# Shaping a nanobody against acylphosphatase

The nanobody in this tutorial covers a patch of acylphosphatase made largely of loops, with exposed aromatic rings, a glycine-rich stretch and an arginine on the adjoining helix. Every structure and outcome here is computed, and none comes from a measurement.

Target sequence: MGSGGQGNVRAHVYVSGFVQGVGFRYSMLRVARAAGVRGWVRNLRDGRVEAVLEGPEDAVMRVIEWARRGPPGAWVERVEVVWEPYRGEFEGFEVVY

Starting nanobody: EVQLVESGGGLVQAGGSLRLSCAASGFTLSTYNMYWYRQAPGKEREWVAAIDTFGIIKYADSVKGRFTISRDNSKNTVYLQMNSLKPEDTAVYYCNVKDVDDDDEGNQYWGQGTQVTVSS

Backbone model:
């Protein structure tokens, strides 16, 4: 069956810039859930936003491309993407700390 | 009680300078992004400058090179140094702070504003 396992990837993402306190995590949660992407997002103590994204490659790429712009009020300077082996370990997408 | 209080406004000749202050009481600004906005008579409020908790700064194009935002966490205060003032800078200036850890549209505060008038 063409279940959700086809073409699945895992991206570990770091977002730099003026990106905390601008609704970035909440906006990513909405975008990720709408795309069917699972994982989590959090603020790092160094000012970056960190996320792990799992799902179909095209869906994960859509979330990453959204992250390069971010929500209104964010100024994104860089999105670093580290590809990792897919693990299928997430039930949904959550903001964590 | 939670308060933000702007000060430092006034009347100044074109080309002059003013330094605005925004002091917080009842909470600590260290986890807040800080913003300056302004509103001229008959116009929409517009964003002027922002500084995040790590010191990353952004300015509106209309004030770049003339205005400088800064923060002093030990004094629980954000500043706006305004140089080379123009009559079009005339407005009520407001400070606004937003909690970095807020996952939704919650904790933010606004000051009451301070008038800046730049005469030609």
């Amino acid at each position: 069956m063409g279940s959700g396992g086809q073409g699945n990837v895992r991206a570990h993402v770091y977002v730099s810039g003026f990106v905390q306190g601008v609704g970035f995590r909440y906006s990513m949660l909405r975008v990720a859930r709408a795309a069917g992407v699972r994982g989590w997002v959090r603020n790092l103590r160094d000012g970056r936003v960190e996320a792990v994204l799992e799902g179909p490659e095209d869906a994960v790429m859509r979330v990453i491309e959204w992250a390069r712009r971010g929500p209104p009020g964010a100024w994104v300077e860089r999105v670093e993407v580290v590809w990792e082996p897919y693990r299928g370990e997430f039930e949904g997408f959550e903001v964590v700390y | 009680e939670v308060q933000l209080v702007e000060s430092g406004g006034g009347l100044v000749q074109a080309g002059g300078s003013l330094r605005l202050s925004c002091a917080a009481s009842g909470f600590t600004l260290s986890t807040y992004n800080m913003y300056w906005y302004r509103q001229a008579p008959g116009k929409e409020r517009e964003w002027v400058a922002a500084i995040d908790t790590f010191g990353i700064i952004k300015y509106a194009d209309s004030v770049k090179g003339r205005f400088t935002i800064s923060r002093d966490n030990s004094k629980n205060t954000v500043y706006l140094q305004m140089n080379s003032l123009k009559p079009e800078d005339t407005a009520v200036y407001y400070c606004n702070v937003k909690d970095v850890d807020d996952d939704d549209e919650g904790n933010q505060y606004w000051g009451q504003g301070t008038q800046v008038t730049v005469s030609s």

Numbering runs sequentially along each chain, without an antibody scheme. At the start, binder residues N33, Y35, A50, D52 and I56 surround target F18, while binder W47, A50 and K58 meet target W75. Binder F54 rests on the target's R45–G47 loop. In CDR3, the binder's third binding loop, V100 lies against target Q20 and G21, and D103 forms a salt bridge with target R25.

All swaps are in the binder. Each mutant is built from, and compared with, the parent sequence, meaning the best design so far.

## 1. I51W + D103E

Q: What happens when I51W + D103E enlarges a CDR2 residue and lengthens a CDR3 acid?

A: Predicted binding is greatly reduced. In the parent, I51 only grazes target F18, while D103 pairs with target R25. Glutamate keeps the charge but changes its reach, and tryptophan needs much more room. The mutant has no reliable modelled pose, so either could be responsible.

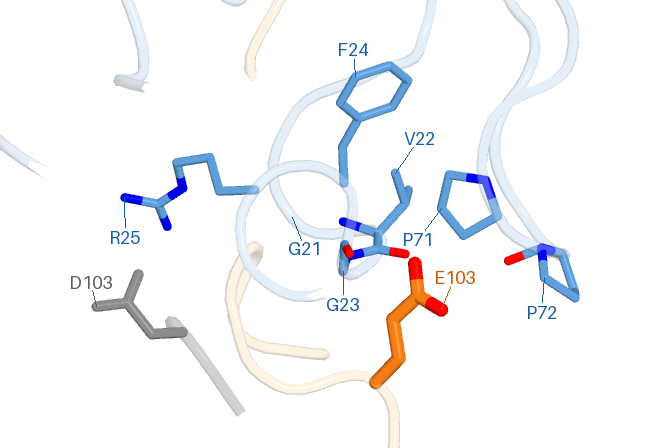
D103E overlaid on the parent's pose near target G21–R25, with the old side chain gray, the new one orange and target residues blue. Dashes in these pictures mark polar contacts in a single prediction; the description keeps to bonds found in a majority of the models.

## 2. D52N + I56L

Q: How does the conservative CDR2 pair D52N + I56L fare?

A: It is predicted to stabilize the complex and becomes the parent sequence. The contact partners stay the same: N52 lies against target F18, and L56 against target G17 and F18. A neutral amide may be easier to bury beside a ring than a charged acid, or leucine's branching may fit better. The two effects cannot be separated.

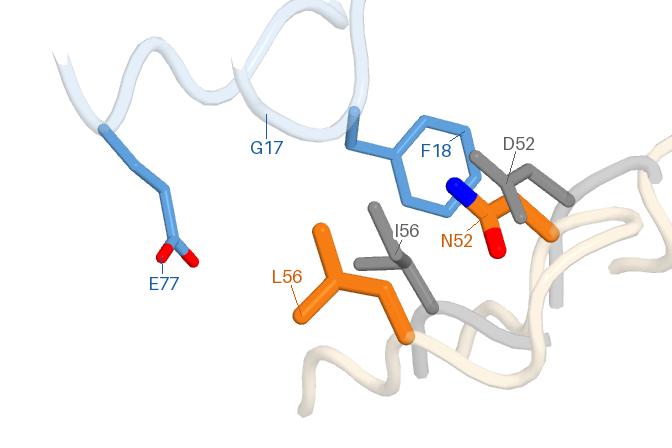
D52N + I56L beside target G17, F18 and E77.

## 3. L56A

Q: What does trimming the leucine with L56A do?

A: Predicted binding is sharply reduced. L56 covers target G17 and F18, whereas alanine only brushes F18. This lone swap suggests that position 56 needs enough nonpolar bulk to reach across both.

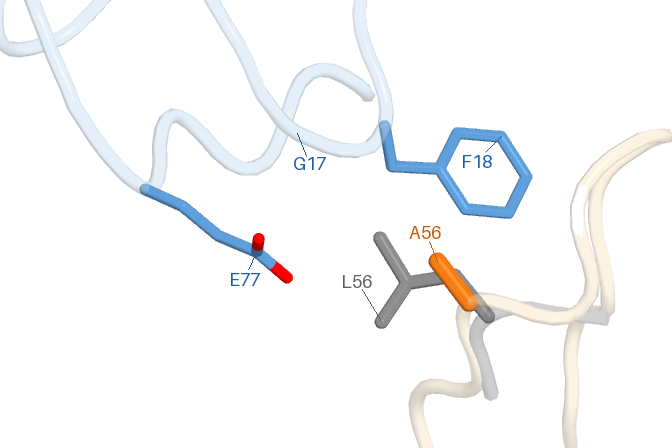
L56A near target G17, F18 and E77.

## 4. N52Y

Q: How does the complex respond to an aromatic ring from N52Y?

A: The swap is predicted to destabilize it severely. N52 sits against target F18, but the tyrosine mutant cannot be placed with confidence. Although aromatic rings can stack, the binder already surrounds F18 closely, and there may be no room for another.

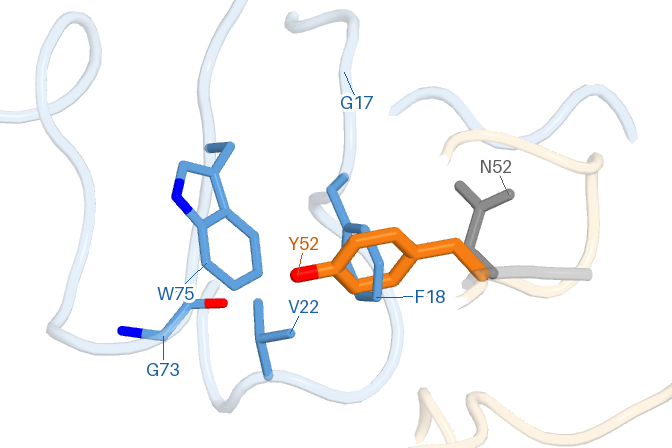
N52Y overlaid on the parent's pose, near target F18, V22 and W75.

## 5. N52F + K98S

Q: What about N52F + K98S, with a plain phenyl ring and a shorter CDR3 residue?

A: Predicted binding is again far lower, and the pose is uncertain. The parent's N52 contacts target F18, while K98 hardly reaches target G21. Crowding at 52 would fit the tyrosine result, though K98S may contribute.

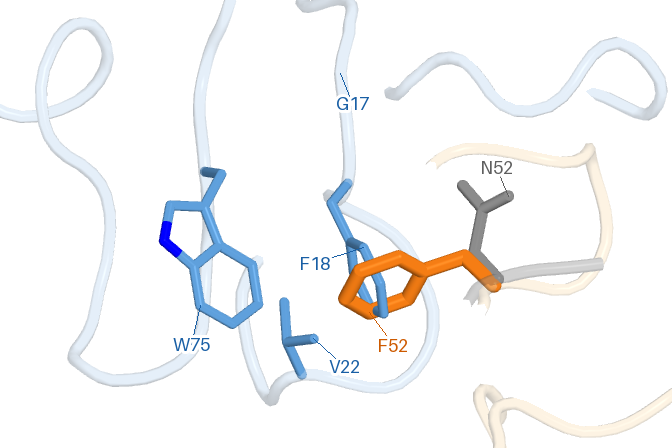
N52F overlaid on the parent's pose, near target G17, F18, V22 and W75.

## 6. N33L + I51R + K98R + V100P

Q: What follows when N33L + I51R + K98R + V100P alters all three binding loops?

A: The set is predicted to destabilize the complex greatly, leaving no dependable pose. In the parent, N33 touches target F18 and hydrogen-bonds to the target's Q20 backbone, while the V100 backbone bonds to target N43. Leucine's side chain cannot hydrogen-bond, and proline restricts the backbone. Either could matter, as could the new arginines at two marginal contact positions.

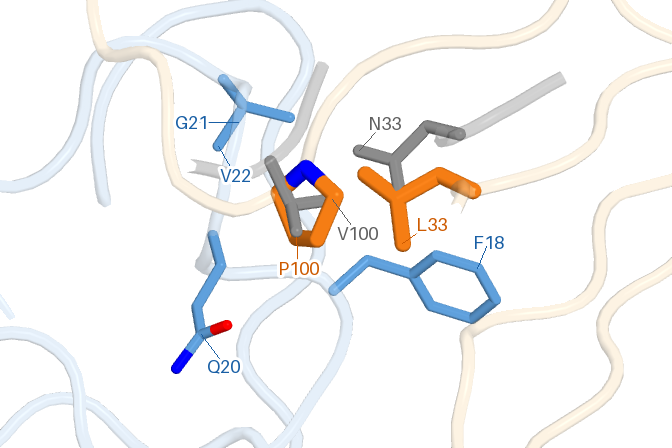
V100P and N33L with target F18, Q20, G21 and V22.

## 7. N33S + Y35W + F54I + D99N

Q: Where does N33S + Y35W + F54I + D99N leave the design?

A: Its predicted binding is much reduced. The parent's N33 and Y35 both contact target F18, F54 covers target D46 and G47, and D99 skims target G21. Resizing two neighbours of F18 might spoil their fit, but without a trustworthy pose the cause stays open.

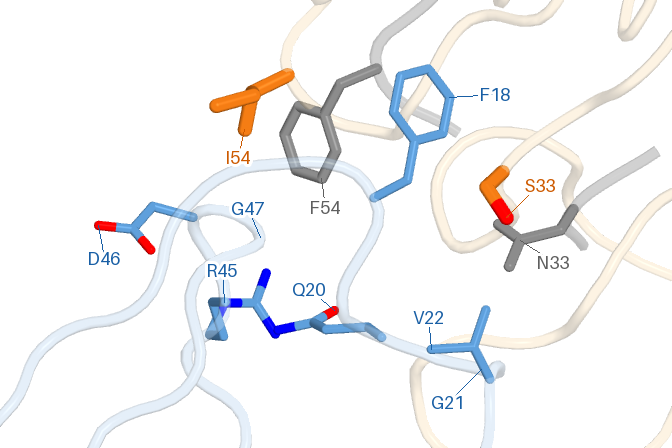
F54I and N33S with target F18, Q20 and R45–G47.

## 8. F54Y + L56R

Q: What comes of adding polar groups through F54Y + L56R?

A: The pair is predicted to destabilize the complex strongly. Y54 keeps the contacts with target D46 and G47 and hydrogen-bonds to the target's R45 backbone. R56 gains a salt bridge to target E77 and retains G17, but leaves F18. New polar bonds must compete with water, so they may not repay the lost nonpolar packing.

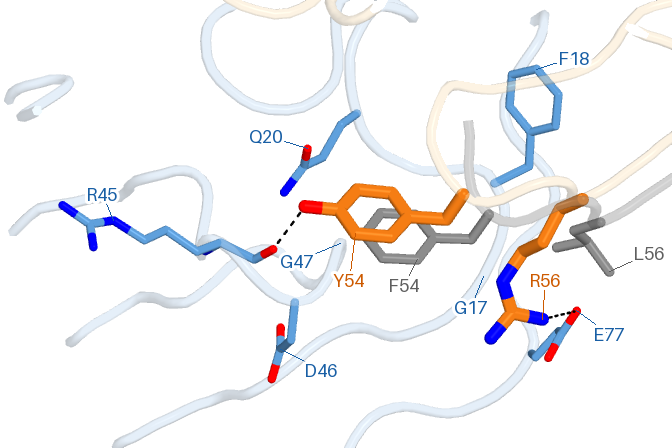
F54Y + L56R among target G17, F18, R45–G47 and E77.

## 9. F54D + L56R

Q: How does the arginine fare with an acidic companion, in F54D + L56R?

A: Predicted binding is heavily reduced, and no clear pose emerges. The swaps replace the hydrophobic residues covering target D46 and G47 and target G17 and F18. An aspartate at 54 might also be repelled by target D46.

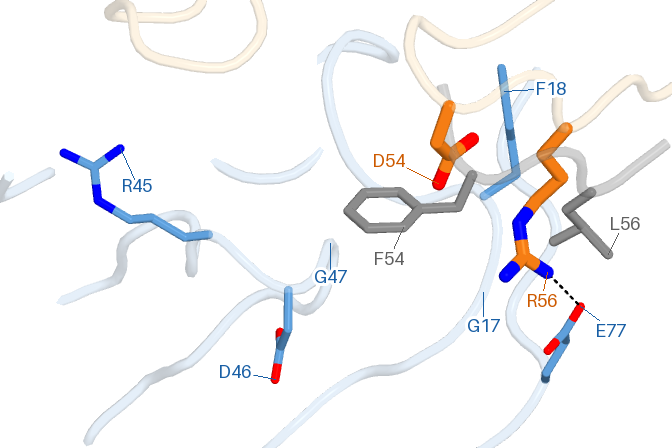
F54D + L56R near target G17, F18, R45–G47 and E77.

## 10. L56R + V100L + D101S + D102N

Q: What is the effect of L56R + V100L + D101S + D102N, which makes the binder less negative?

A: Predicted binding is reduced by a wide margin. In the parent, L56 meets target G17 and F18, V100 meets target Q20, and both aspartates lie at the fringe of target R25. Removing the acids may weaken attraction to that arginine, but the mutant's placement is too uncertain to tell.

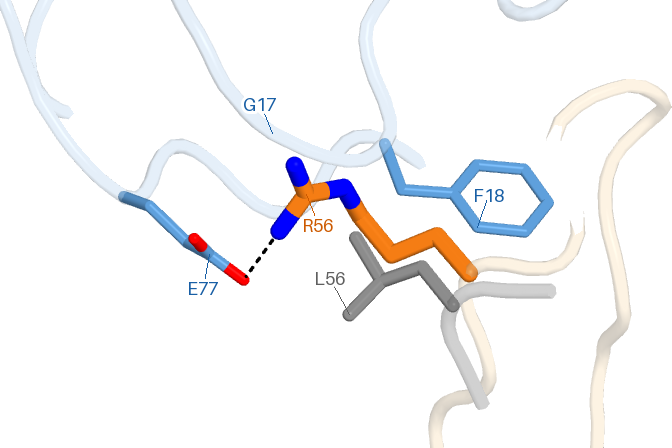
L56R beside target G17, F18 and E77.

## 11. F54M + L56S + K58T + D101N

Q: What does F54M + L56S + K58T + D101N, with smaller CDR2 side chains, produce?

A: A large destabilization of the complex is predicted, with no settled pose. The parent's F54, L56 and K58 lean on target D46, F18 and W75 respectively, while D101 makes little contact. Thinning all three patches plausibly costs packing, and serine at 56 recalls the alanine result.

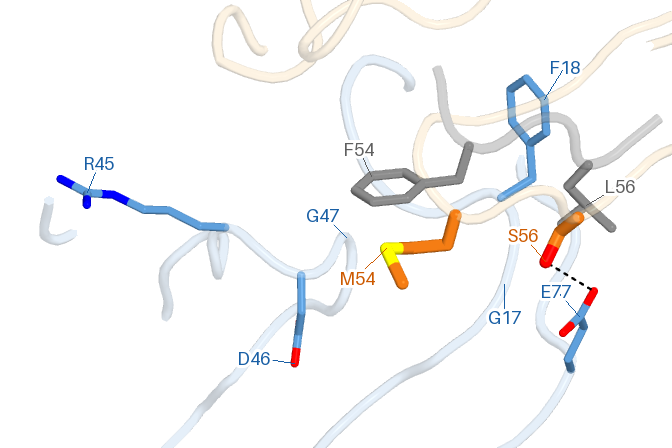
F54M and L56S with target G17, F18 and R45–G47.

## 12. A50L + L56R + K58M + D103T

Q: How does A50L + L56R + K58M + D103T compare with the parent?

A: Predicted binding is drastically reduced, and the new contacts cannot be resolved. A50 nestles against target F18 and W75, where leucine may be too large, and threonine cannot replace D103's salt bridge to target R25. The other two swaps also change residues touching those rings, so no single cause stands out.

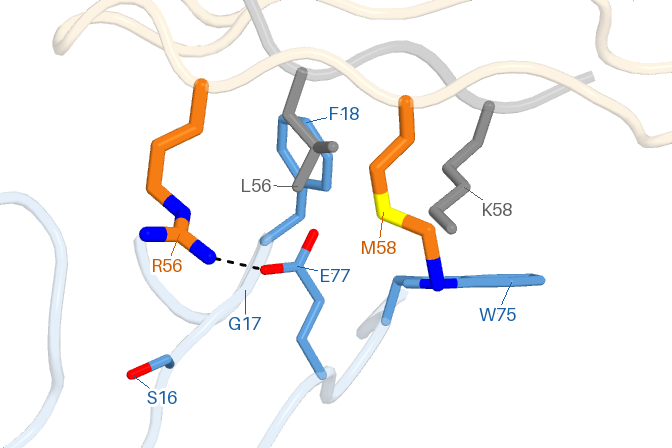
L56R and K58M near target G17, F18, W75 and E77.

## 13. N33L + I51V + K58S + D103E

Q: And what of N33L + I51V + K58S + D103E?

A: This mutant is predicted to destabilize the complex greatly and has no reliable pose. It replaces the binder's partners for the target's Q20 backbone (N33), W75 (K58) and R25 (D103), along with the peripheral I51. N33L and D103E have now each appeared in two poor mutants, but neither has been tested alone.

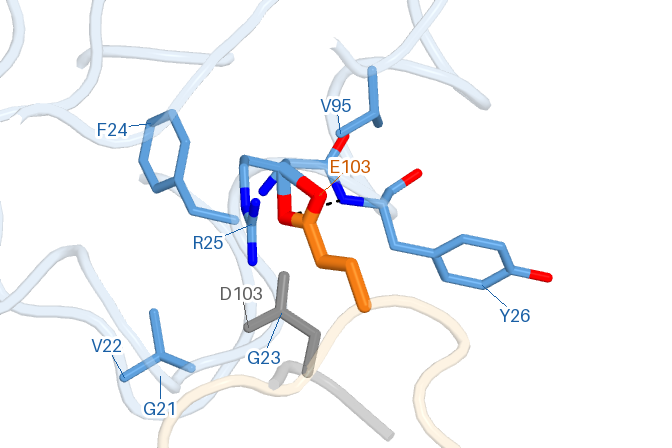
D103E beside target G21–Y26 and V95.

## 14. T53I + D101E + D104F + E105P

Q: What happens with T53I + D101E + D104F + E105P, at positions that make little or no contact?

A: Predicted binding is improved, and all four swaps enter the parent sequence. Where D101 scarcely reached target R25, the longer E101 forms a salt bridge with it, plus a hydrogen bond from its own backbone. F104 adds aromatic packing against target Y26, which D104 lacked.

Elsewhere, binder D103 now lies against target G21 and bonds to its backbone, and binder F54 reaches target R45. I53 and P105 make no lasting contact, though proline might stiffen the loop. The gain belongs to the set as a whole.

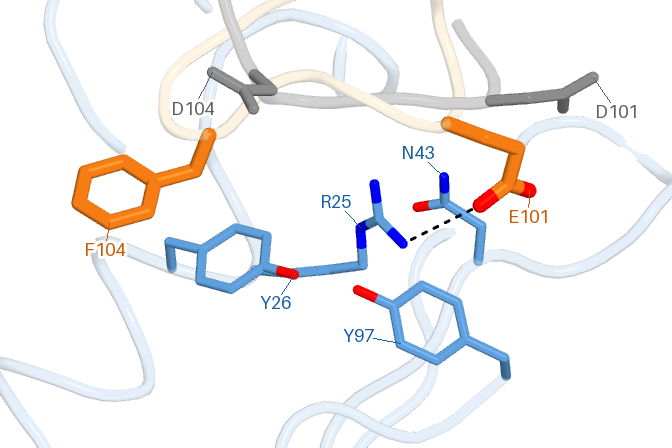
D104F and D101E with target R25, Y26, N43 and Y97.

## 15. E101Y

Q: What does exchanging the new acid for a ring, E101Y, do?

A: It is predicted to destabilize the complex. Tyrosine only brushes target R25, giving up the salt bridge and the backbone hydrogen bond. Binder D103 also loses a bond to the target's V22 backbone. This suggests that glutamate both pairs with the arginine and helps seat the loop.

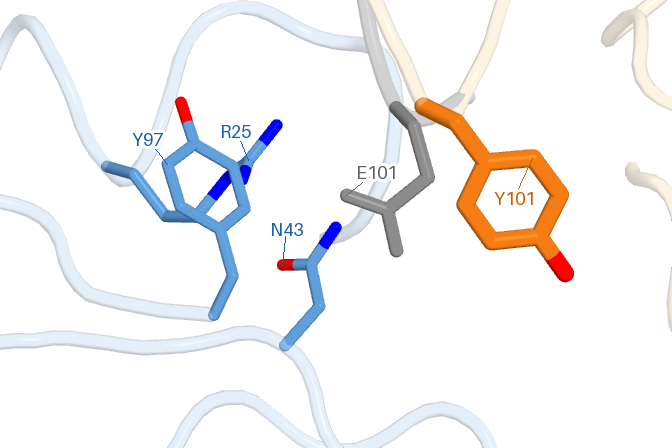
E101Y near target R25, N43 and Y97.

## 16. M34A

Q: How does shortening a CDR1 methionine with M34A turn out?

A: Predicted binding is improved, so A34 joins the parent sequence. Neither residue steadily touches the target, and the contacts do not explain the gain. Position 34 usually points into a nanobody's core, so the swap might adjust how its neighbours N33 and Y35 meet target F18.

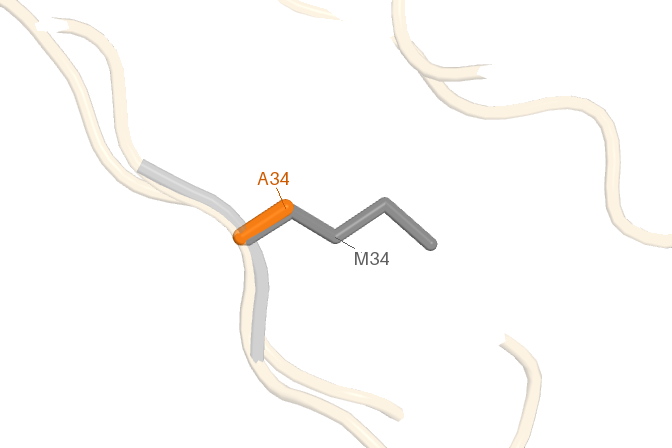
M34A, with no target residue close enough to be drawn.

## 17. L56F

Q: What results from the larger hydrophobic side chain of L56F?

A: The swap is predicted to destabilize the complex severely. F56 keeps target G17 and F18 and also reaches E77. Over in CDR3, however, E101 loses its backbone bond to target R25, and D103 loses its packing and hydrogen bond with target G21. The ring may shift the whole binder, loosening contacts far from the swap.

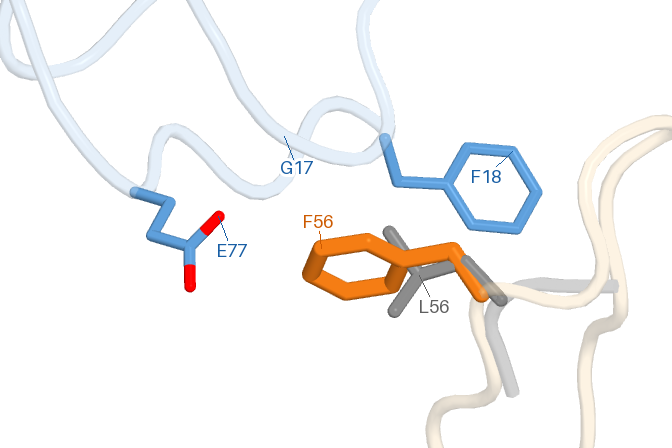
L56F against target G17, F18 and E77.

## 18. L56R + K58Y

Q: What if L56R + K58Y moves the positive charge and adds a ring?

A: Predicted binding is reduced. R56 still covers target G17 and F18 and bonds to the G17 backbone. Y58 retains target W75, adds F18 and hydrogen-bonds to E77, while binder F54 gains target Q20. These added contacts do not account for the decline, though burying polar groups may carry a cost.

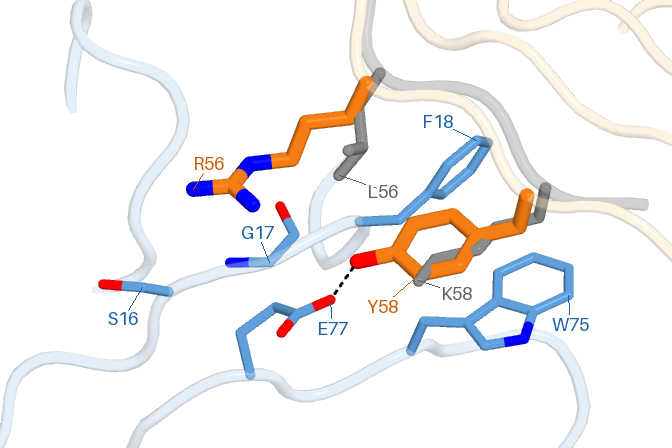
L56R + K58Y with target G17, F18, W75 and E77.

## 19. F54Y + E101L

Q: How does F54Y + E101L, adding a hydroxyl and removing a charge, fare?

A: The pair is predicted to destabilize the complex. Y54 stays on target R45–G47 and bonds to the R45 backbone. L101, however, barely reaches target R25, losing the glutamate's bonds, and binder D103 slips off target G23. The resemblance to E101Y points toward position 101, although F54Y is never tested alone.

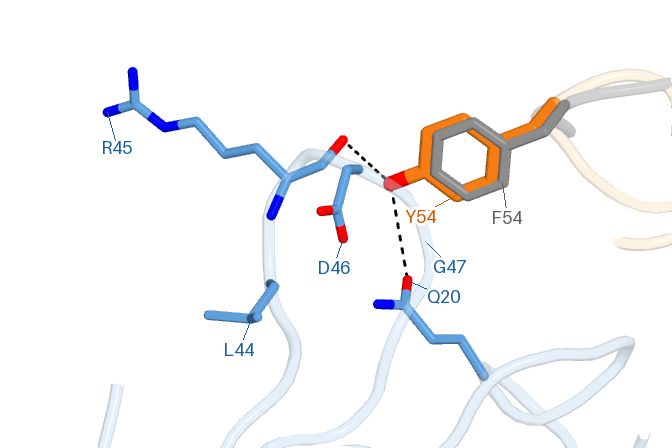
F54Y beside target Q20 and L44–G47.

## The resulting design

The best design is mutant 16, which carries M34A + D52N + T53I + I56L + D101E + D104F + E105P. Its predicted binding is greatly improved over the start, and its interface is modelled with confidence.

Final sequence: EVQLVESGGGLVQAGGSLRLSCAASGFTLSTYNAYWYRQAPGKEREWVAAINIFGLIKYADSVKGRFTISRDNSKNTVYLQMNSLKPEDTAVYYCNVKDVEDDFPGNQYWGQGTQVTVSS

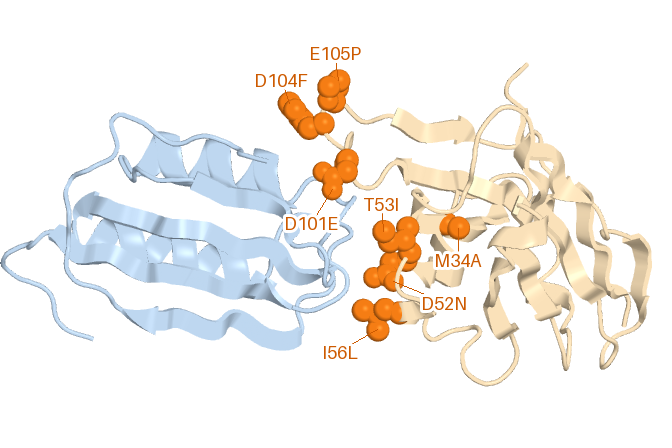
The final complex, with the target pale blue, the binder pale orange and side chains that differ from the start as orange spheres.

## What this target wants

Around target F18 and W75, the predictions favor a snug cradle of binder N33, Y35, W47, A50, N52, L56 and K58, with N33 also bonding to the target's Q20 backbone. Position 52 suits a compact residue, and position 56 a medium aliphatic one: both alanine and phenylalanine fare far worse than leucine. Binder F54 supplies a ring for the target's R45–G47 loop, and away from the contacts, alanine is preferred to methionine at 34.

Around target R25, they favor an acidic CDR3. Binder E101 and D103 both form salt bridges with the arginine, and D103 also bonds to the target's G21–G23 backbone. Nonpolar residues flank them, V100 against target Q20 and G21 and F104 against target Y26.

The predictions argue against aromatic rings at 52 and against losing the glutamate at 101. Every mutant with arginine at 56 also falls behind, though always alongside other swaps. Single swaps support the preferences at 34, 52, 56 and 101, while the rest are inferred from modelled contacts and combined changes. An extra hydrogen bond or salt bridge does not by itself ensure better predicted binding, so check what each swap costs across the whole interface.